Student: The target is a bacterial DUF7716 domain-containing protein: MIKFIGIKNLIDSKENLSDYGFIYTLRNDDVETREGLLKCTFLLPENENDELLIESNKDYKNWLESPTFTDVVNNYMENHSDAATHSLINAVLHYWNHDDFLD

The starting nanobody, numbered sequentially along its chain, is: EVQLVESGGGVVQPGRSLRLSCAASGFTFSNSEKHWVRQAPGKGLEWIGNILGDGTIKYNPSLKSLVTISRDDSTNTLYLQMNSLRAEDTAIYYCARWDEIGPVISELYWGKGTLVTVSS

The two are predicted to dock like this:
Amino acid sequence: MIKFIGIKNLIDSKENLSDYGFIYTLRNDDVETREGLLKCTFLLPENENDELLIESNKDYKNWLESPTFTDVVNNYMENHSDAATHSLINAVLHYWNHDDFLD
Amino acid sequence: EVQLVESGGGVVQPGRSLRLSCAASGFTFSNSEKHWVRQAPGKGLEWIGNILGDGTIKYNPSLKSLVTISRDDSTNTLYLQMNSLRAEDTAIYYCARWDEIGPVISELYWGKGTLVTVSS
């Protein structure tokens, strides 16, 4: 299982994320604001033991599917050369709130 | 190379006690969060508890009266004390441990497990 602190580090590692399954956060993490996402703990299972551990423990919650997160970021970058981190975070929050890509 | 090696498993009679060990080597941080988990035959994983870097211990509430987690930082070893063992405690017992692989990136490593069989 891999852990990232803050969404900036998750964005910076997008090419190395799993192409299936959920990204998880701590249950009390705020995933609905930019300030919250900058402080979240993001957890990515790498094997069945990781997934079963997450499912057996109530301290975790699912967030976005890993390929969905990568697609949201890549879609925004395709339409905005040299996008700043804050703009990529806004694209993620837009998808979370609307189930639609921000162009 | 990161390694976790559990030991102390075997066949024990019901009502006996057993202490499992997890020896760690190759980890960057000695104060990482550590877990005990088990898997009974034909079942999913059951989280037993953890010990945080600061020494704070949390237990699965259903197991809290049966188990004690401790560590020896001088030997980099994690312990699980189990008391009043029952047939349903038969499982493969795993340790799992976080290590930092970058300033803001950590990875959870698993041991190979040690089998405990509680049988009369």

Tutor: Every structure and binding outcome here comes from prediction, not measurement.

Student: Would the W98Q+V104T+L108F candidate bind better or worse than the starting design?

Tutor: Far worse, by prediction. All three positions lie in the binder's CDR3 loop. Originally, Trp98 rests against target Met1, Lys3 and Leu43. Val104 touches target Asn9 and forms a backbone hydrogen bond with Ile5, while Leu108 meets target Met1 through both packing and a backbone bond. The candidate has no reliable pose, and no single substitution can be blamed.

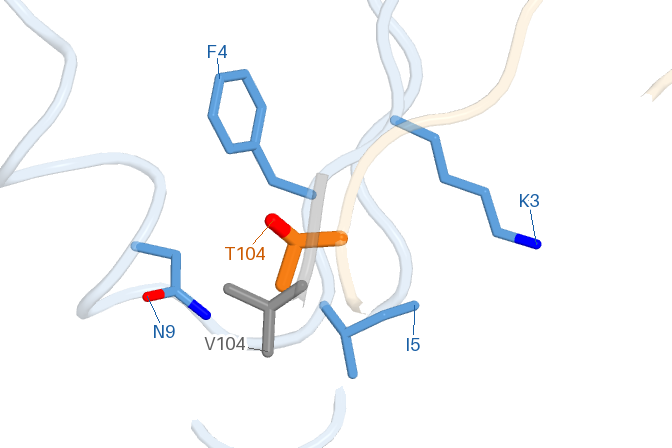
V104T near target Lys3, Phe4, Ile5 and Asn9, with the old side chain gray, the new one orange and target residues blue. Throughout, dashed lines are the polar contacts of just the one model drawn; only those that persist from model to model count as bonds in the text.

Student: Suppose W98Y+S106W+L108I is introduced. What happens to binding?

Tutor: Predicted binding decreases sharply. Binder Ser106 lies against target Lys3, their backbones hydrogen bonded. Tryptophan might crowd that pairing, but positions 98 and 108 change too, and there is no dependable pose to separate their effects.

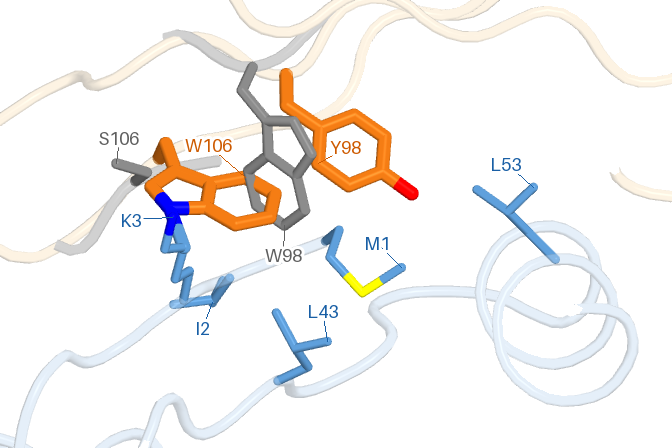
W98Y+S106W beside target Met1, Ile2, Lys3, Leu43 and Leu53.

Student: Does S106T retain, exceed or fall short of the binding of the running best?

Tutor: It is predicted to fall short. Threonine keeps serine's backbone bond and contact with target Lys3, while neighbouring binder Glu107 shifts from target Ile2 to Glu46. The added methyl group may nudge the loop so that two negative side chains press together.

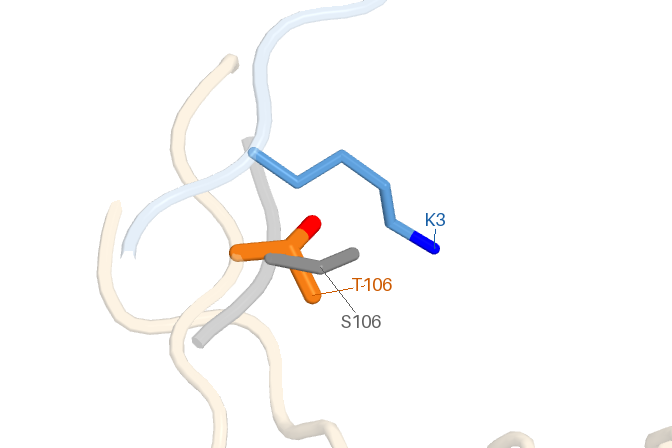
S106T beside target Lys3.

Student: Would the binder bind better or worse after W98M?

Tutor: Much worse, the prediction suggests. Methionine is hydrophobic, but its thin, flexible chain probably cannot replace the broad ring lying against target Met1, Lys3 and Leu43. This substitution alone leaves the binder's placement uncertain.

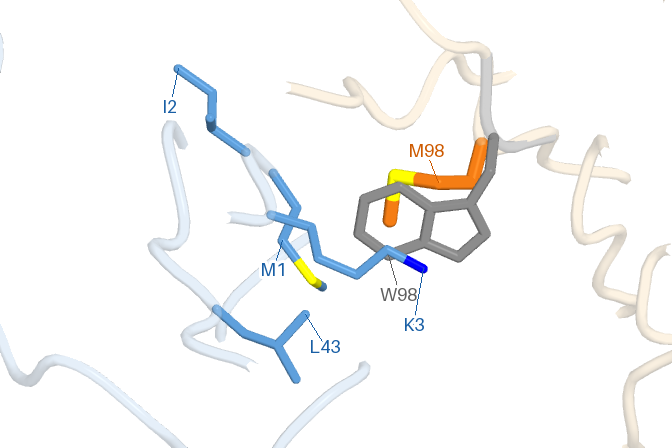
W98M near target Met1, Ile2, Lys3 and Leu43.

Student: Would S106G bind better or worse than the running best?

Tutor: Far worse in the model, with no settled pose. Glycine could in principle keep the backbone bond to target Lys3. However, it removes the side chain and adds flexibility, which may loosen the stretch of CDR3 that pairs with the target's strand.

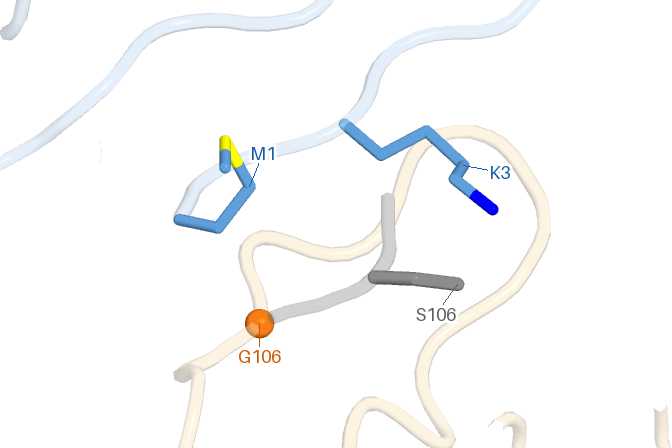
S106G beside target Met1 and Lys3.

Student: What happens to binding with W98E?

Tutor: Computed binding drops steeply. Glutamate might seem a partner for target Lys3, but no credible complex emerges. Losing the ring and placing a charge beside the target's hydrophobic Met1 and Leu43 probably costs more than that attraction offers.

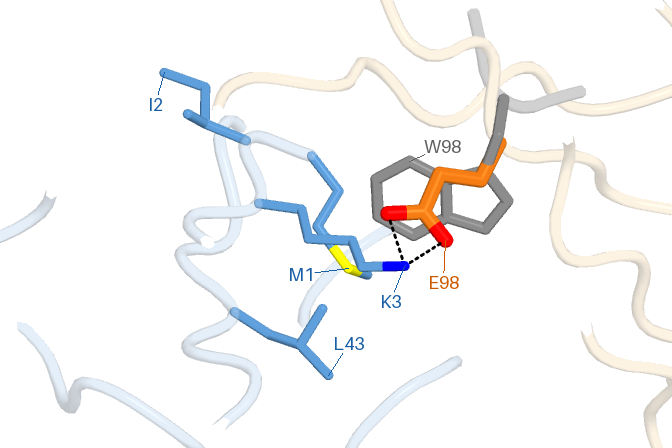
W98E near target Met1, Ile2, Lys3 and Leu43.

Student: Does L108S match, exceed or fall short of the running best?

Tutor: It falls far short in predicted binding, and its pose is unreliable. Serine still has the backbone atoms that bond to target Met1, so the likely loss is leucine's hydrophobic packing on that residue, which may also shelter the bond from water.

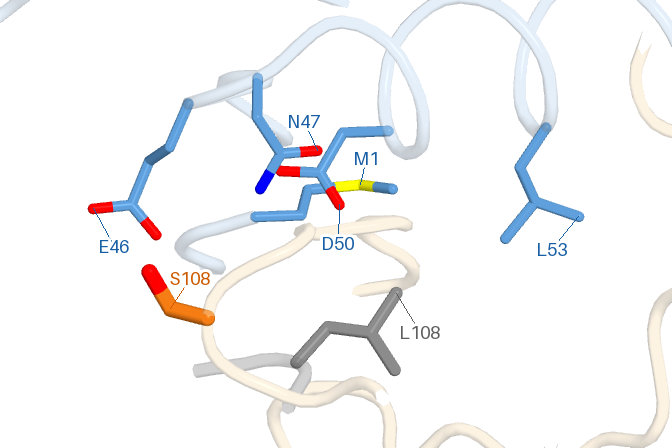
L108S laid onto the earlier design's pose, near target Met1, Asp50 and Leu53.

Student: Would the binder do better or worse after K34M+K58E+P103Q?

Tutor: Far worse, as modelled, with no trustworthy placement. Lys58 in the binder's CDR2 forms a salt bridge with target Asp59, which glutamate would be expected to repel. Binder Lys34 in CDR1 and Pro103 in CDR3 make no consistent target contact, but they could support loop shape, so the charge reversal is only one suspect.

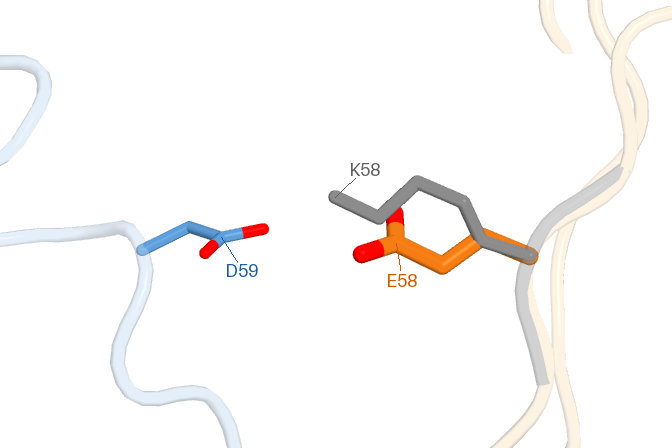
K58E laid onto the earlier design's pose, beside target Asp59.

Student: Would K58N+W98D+S106D bind better or worse than the running best?

Tutor: It is expected to bind much worse. It removes the charge that pairs with target Asp59 and the ring that covers target Met1, Lys3 and Leu43. It also puts two aspartates, which are costly to bury, beside the target's strand. Without a clear pose, their shares of the loss are unknown.

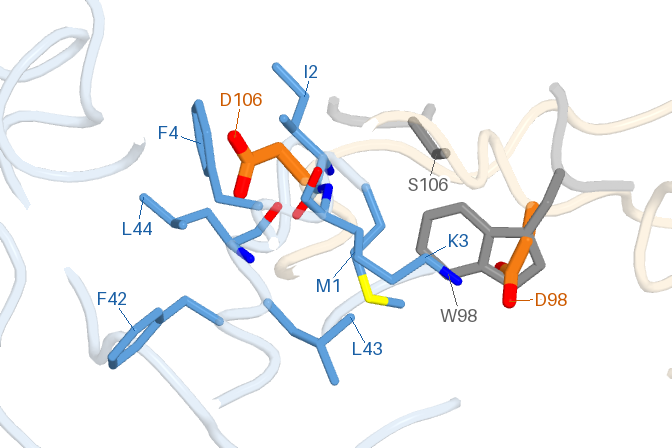
W98D+S106D laid onto the earlier design's pose, near target Met1, Lys3, Phe4 and Leu43.

Student: If W98Q+I105E+S106Q goes in, what happens to binding?

Tutor: It decreases greatly in the prediction, and no definite pose remains. Binder Ile105 normally sits against target Phe4, a hydrophobic pairing that glutamate suits poorly. The glutamines also replace two residues touching target Lys3, so several contacts may suffer together.

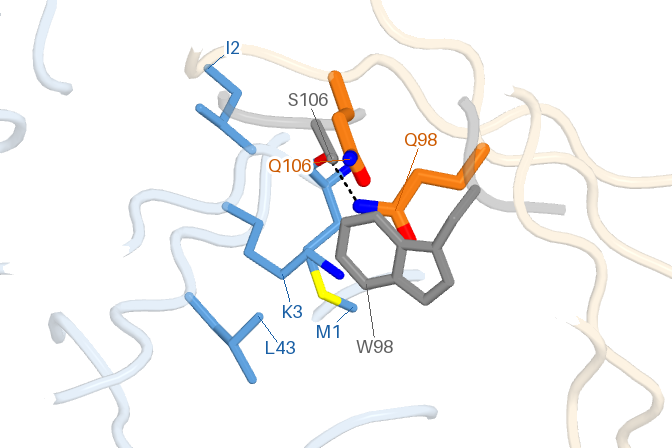
W98Q+S106Q near target Met1, Ile2, Lys3 and Leu43.

Student: Does I105Y retain the running best's binding, exceed it or fall short?

Tutor: It falls short in the model. An aromatic ring could plausibly stack with target Phe4, yet the binder cannot be placed with confidence. Perhaps the space suits compact isoleucine better than the longer, hydroxyl-tipped tyrosine.

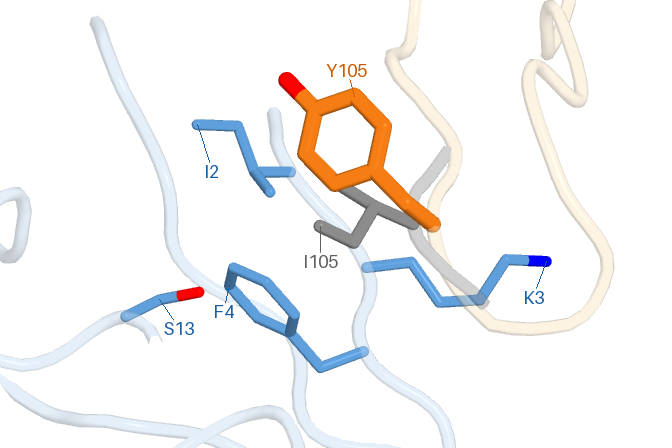
I105Y near target Ile2, Lys3, Phe4 and Ser13.

Student: Would binding be better or worse after W98D+S106W+E107D?

Tutor: Far worse, by prediction. Binder Glu107 touches target Ile2 and sits near the like-charged Glu46; aspartate shortens it while keeping the charge. Alongside that come a lost ring at 98 and added bulk at 106, and no reliable pose distinguishes them. The starting design remains the running best.

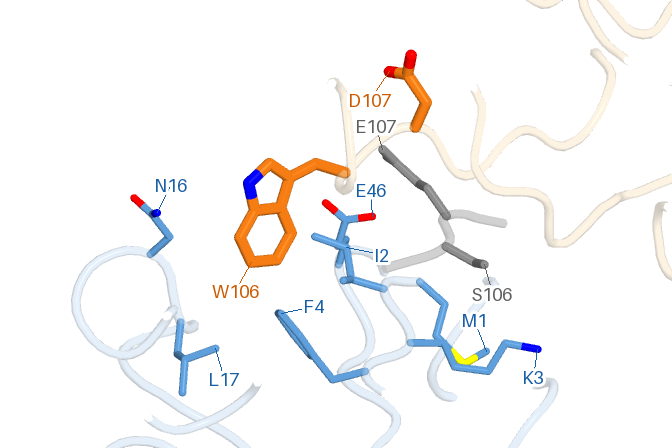
S106W+E107D laid onto the earlier design's pose, near target Ile2, Lys3, Phe4 and Glu46.

Student: Would E107R bind better or worse than the running best?

Tutor: Better, according to the prediction. Arginine keeps the contact with target Ile2 and also lies against target Glu46, forming a salt bridge. Turning a likely repulsion into an attraction plausibly explains the gain. E107R is carried forward.

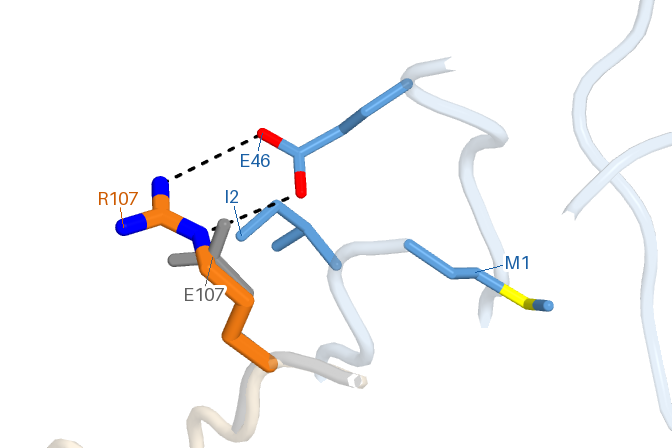
E107R beside target Met1, Ile2 and Glu46.

Student: What happens to binding on adding I101L+G102R+V104G?

Tutor: Predicted binding increases. In CDR3, Leu101 now grazes target Ile2 and Arg102 brushes target Ser13, where their predecessors had no lasting contact. Gly104 keeps the backbone bond to target Ile5 but gives up target Asn9, which binder Ile105 picks up. These small shifts do not clearly explain the gain or single out a substitution. All three join the running best.

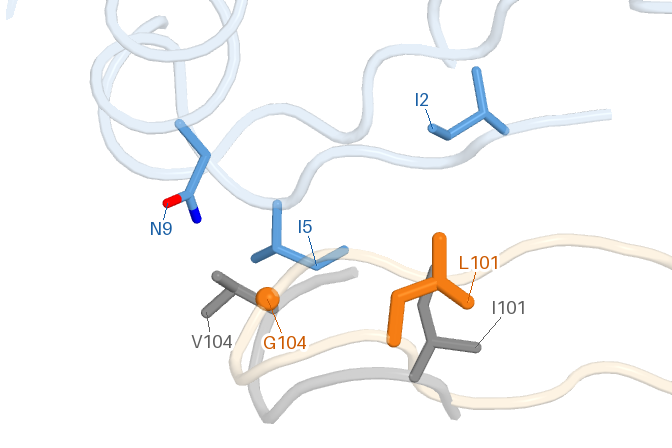
I101L+V104G near target Ile2, Ile5 and Asn9.

Student: Does W98R+I105S+L108I retain, exceed or fall short of that binding?

Tutor: It is computed to fall far short, with no convincing pose. Binder Trp98 now touches target Met1 and Lys3, and arginine could repel that lysine. Serine at 105 offers little surface to target Phe4 and Asn9, and isoleucine at 108 changes the shape facing target Met1. Any of these could contribute.

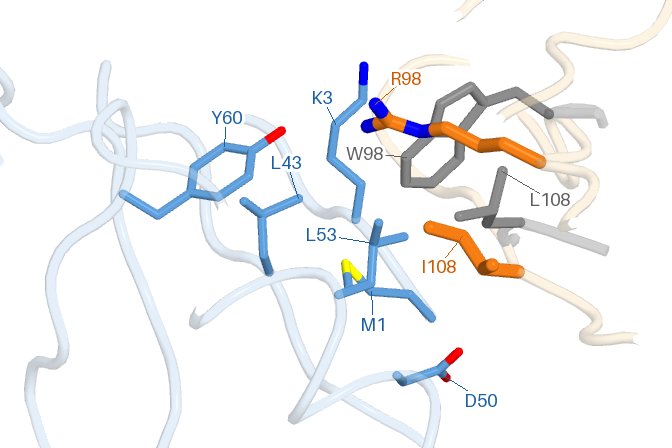
W98R+L108I near target Met1, Lys3, Leu43 and Leu53.

Student: Would the binder bind better or worse after W98Y alone?

Tutor: Better, in the model, so Tyr98 is carried forward. It keeps the contacts with target Met1 and Lys3, and Glu33 in the binder's CDR1 gains a salt bridge to that lysine. In the framework, Trp47 gains contact with target Leu53 and Ser56, while Leu45 leaves Leu53. The smaller ring may preserve packing while letting the charges meet. The earlier loss with W98Y+S106W+L108I therefore probably reflects the other substitutions or the different background.

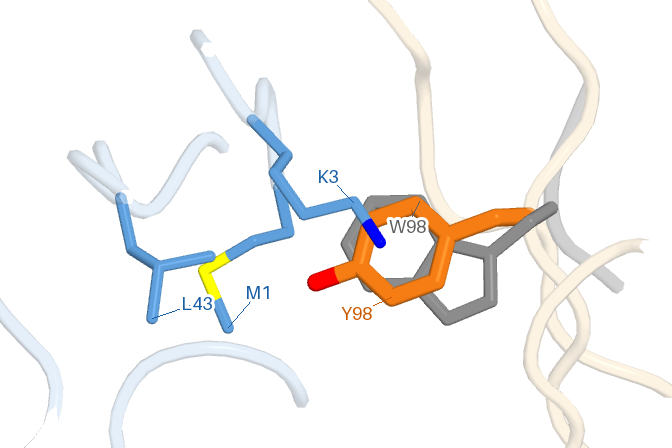
W98Y beside target Met1, Lys3 and Leu43.

Student: Would Y98L bind better or worse than the running best?

Tutor: Worse, as predicted. Leucine only skims target Lys3 and loses Met1. Binder Glu33 loses its salt bridge, and binder Trp47 leaves target Leu53 and Ser56 as binder Leu45 returns to Leu53. As with methionine, hydrophobicity without a flat ring seems insufficient, so Tyr98 stays.

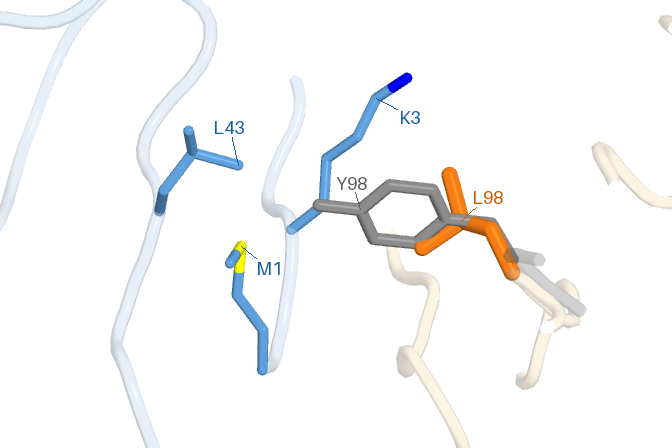
Y98L beside target Met1, Lys3 and Leu43.

Student: Suppose R107F is introduced. What happens to binding?

Tutor: Modelled binding decreases sharply, and the pose becomes uncertain. Phenylalanine might suit target Ile2, but it cannot form the salt bridge with target Glu46. Since the original glutamate supported a pose without that bridge, the rigid ring probably also fits poorly.

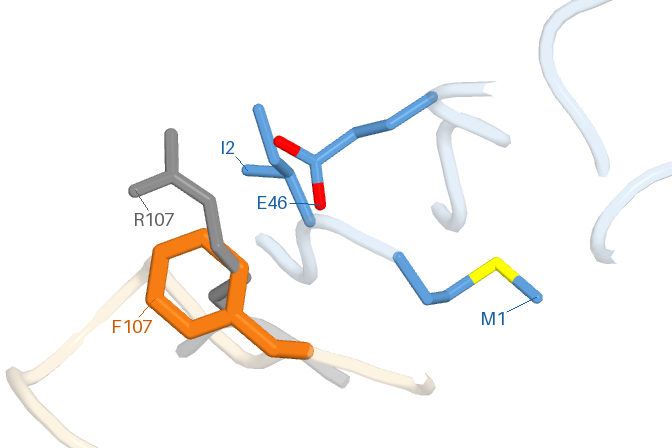
R107F beside target Met1, Ile2 and Glu46.

Student: Which design is best overall?

Tutor: The one carrying W98Y+I101L+G102R+V104G+E107R. It is predicted to bind far better than the start, with a confidently modelled interface: EVQLVESGGGVVQPGRSLRLSCAASGFTFSNSEKHWVRQAPGKGLEWIGNILGDGTIKYNPSLKSLVTISRDDSTNTLYLQMNSLRAEDTAIYYCARYDELRPGISRLYWGKGTLVTVSS

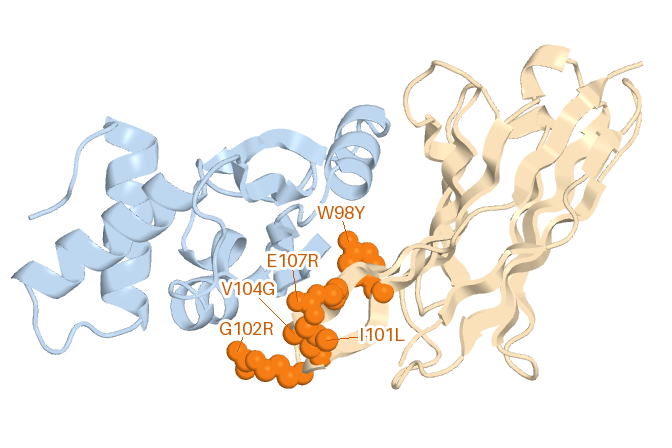
The whole final complex, with the target pale blue, the binder pale orange and side chains that differ from the start as orange spheres.

Student: What does this target want from a binder?

Tutor: The predictions favor a CDR3 that pairs with the target's first strand, with binder Gly104, Ser106 and Leu108 bonding backbone to backbone with target Ile5, Lys3 and Met1, respectively. Among the side chains tried, they favor an aromatic ring at 98, especially tyrosine, against target Met1 and Lys3. They also favor isoleucine at 105 against target Phe4, small serine at 106, arginine at 107 for target Glu46, and leucine at 108 against target Met1.

Around that core, binder Glu33 and Lys58 form salt bridges with target Lys3 and Asp59. Framework Leu45, Trp47 and Trp110 cover the target's helical patch around Asn49, Leu52 and Leu53, although no substitution tests them.

The predictions disfavor non-aromatic residues at 98, tyrosine at 105, glycine or threonine at 106, an acid or phenylalanine at 107, and serine at 108. Keeping Lys58 also looks prudent, though it changes only alongside other positions.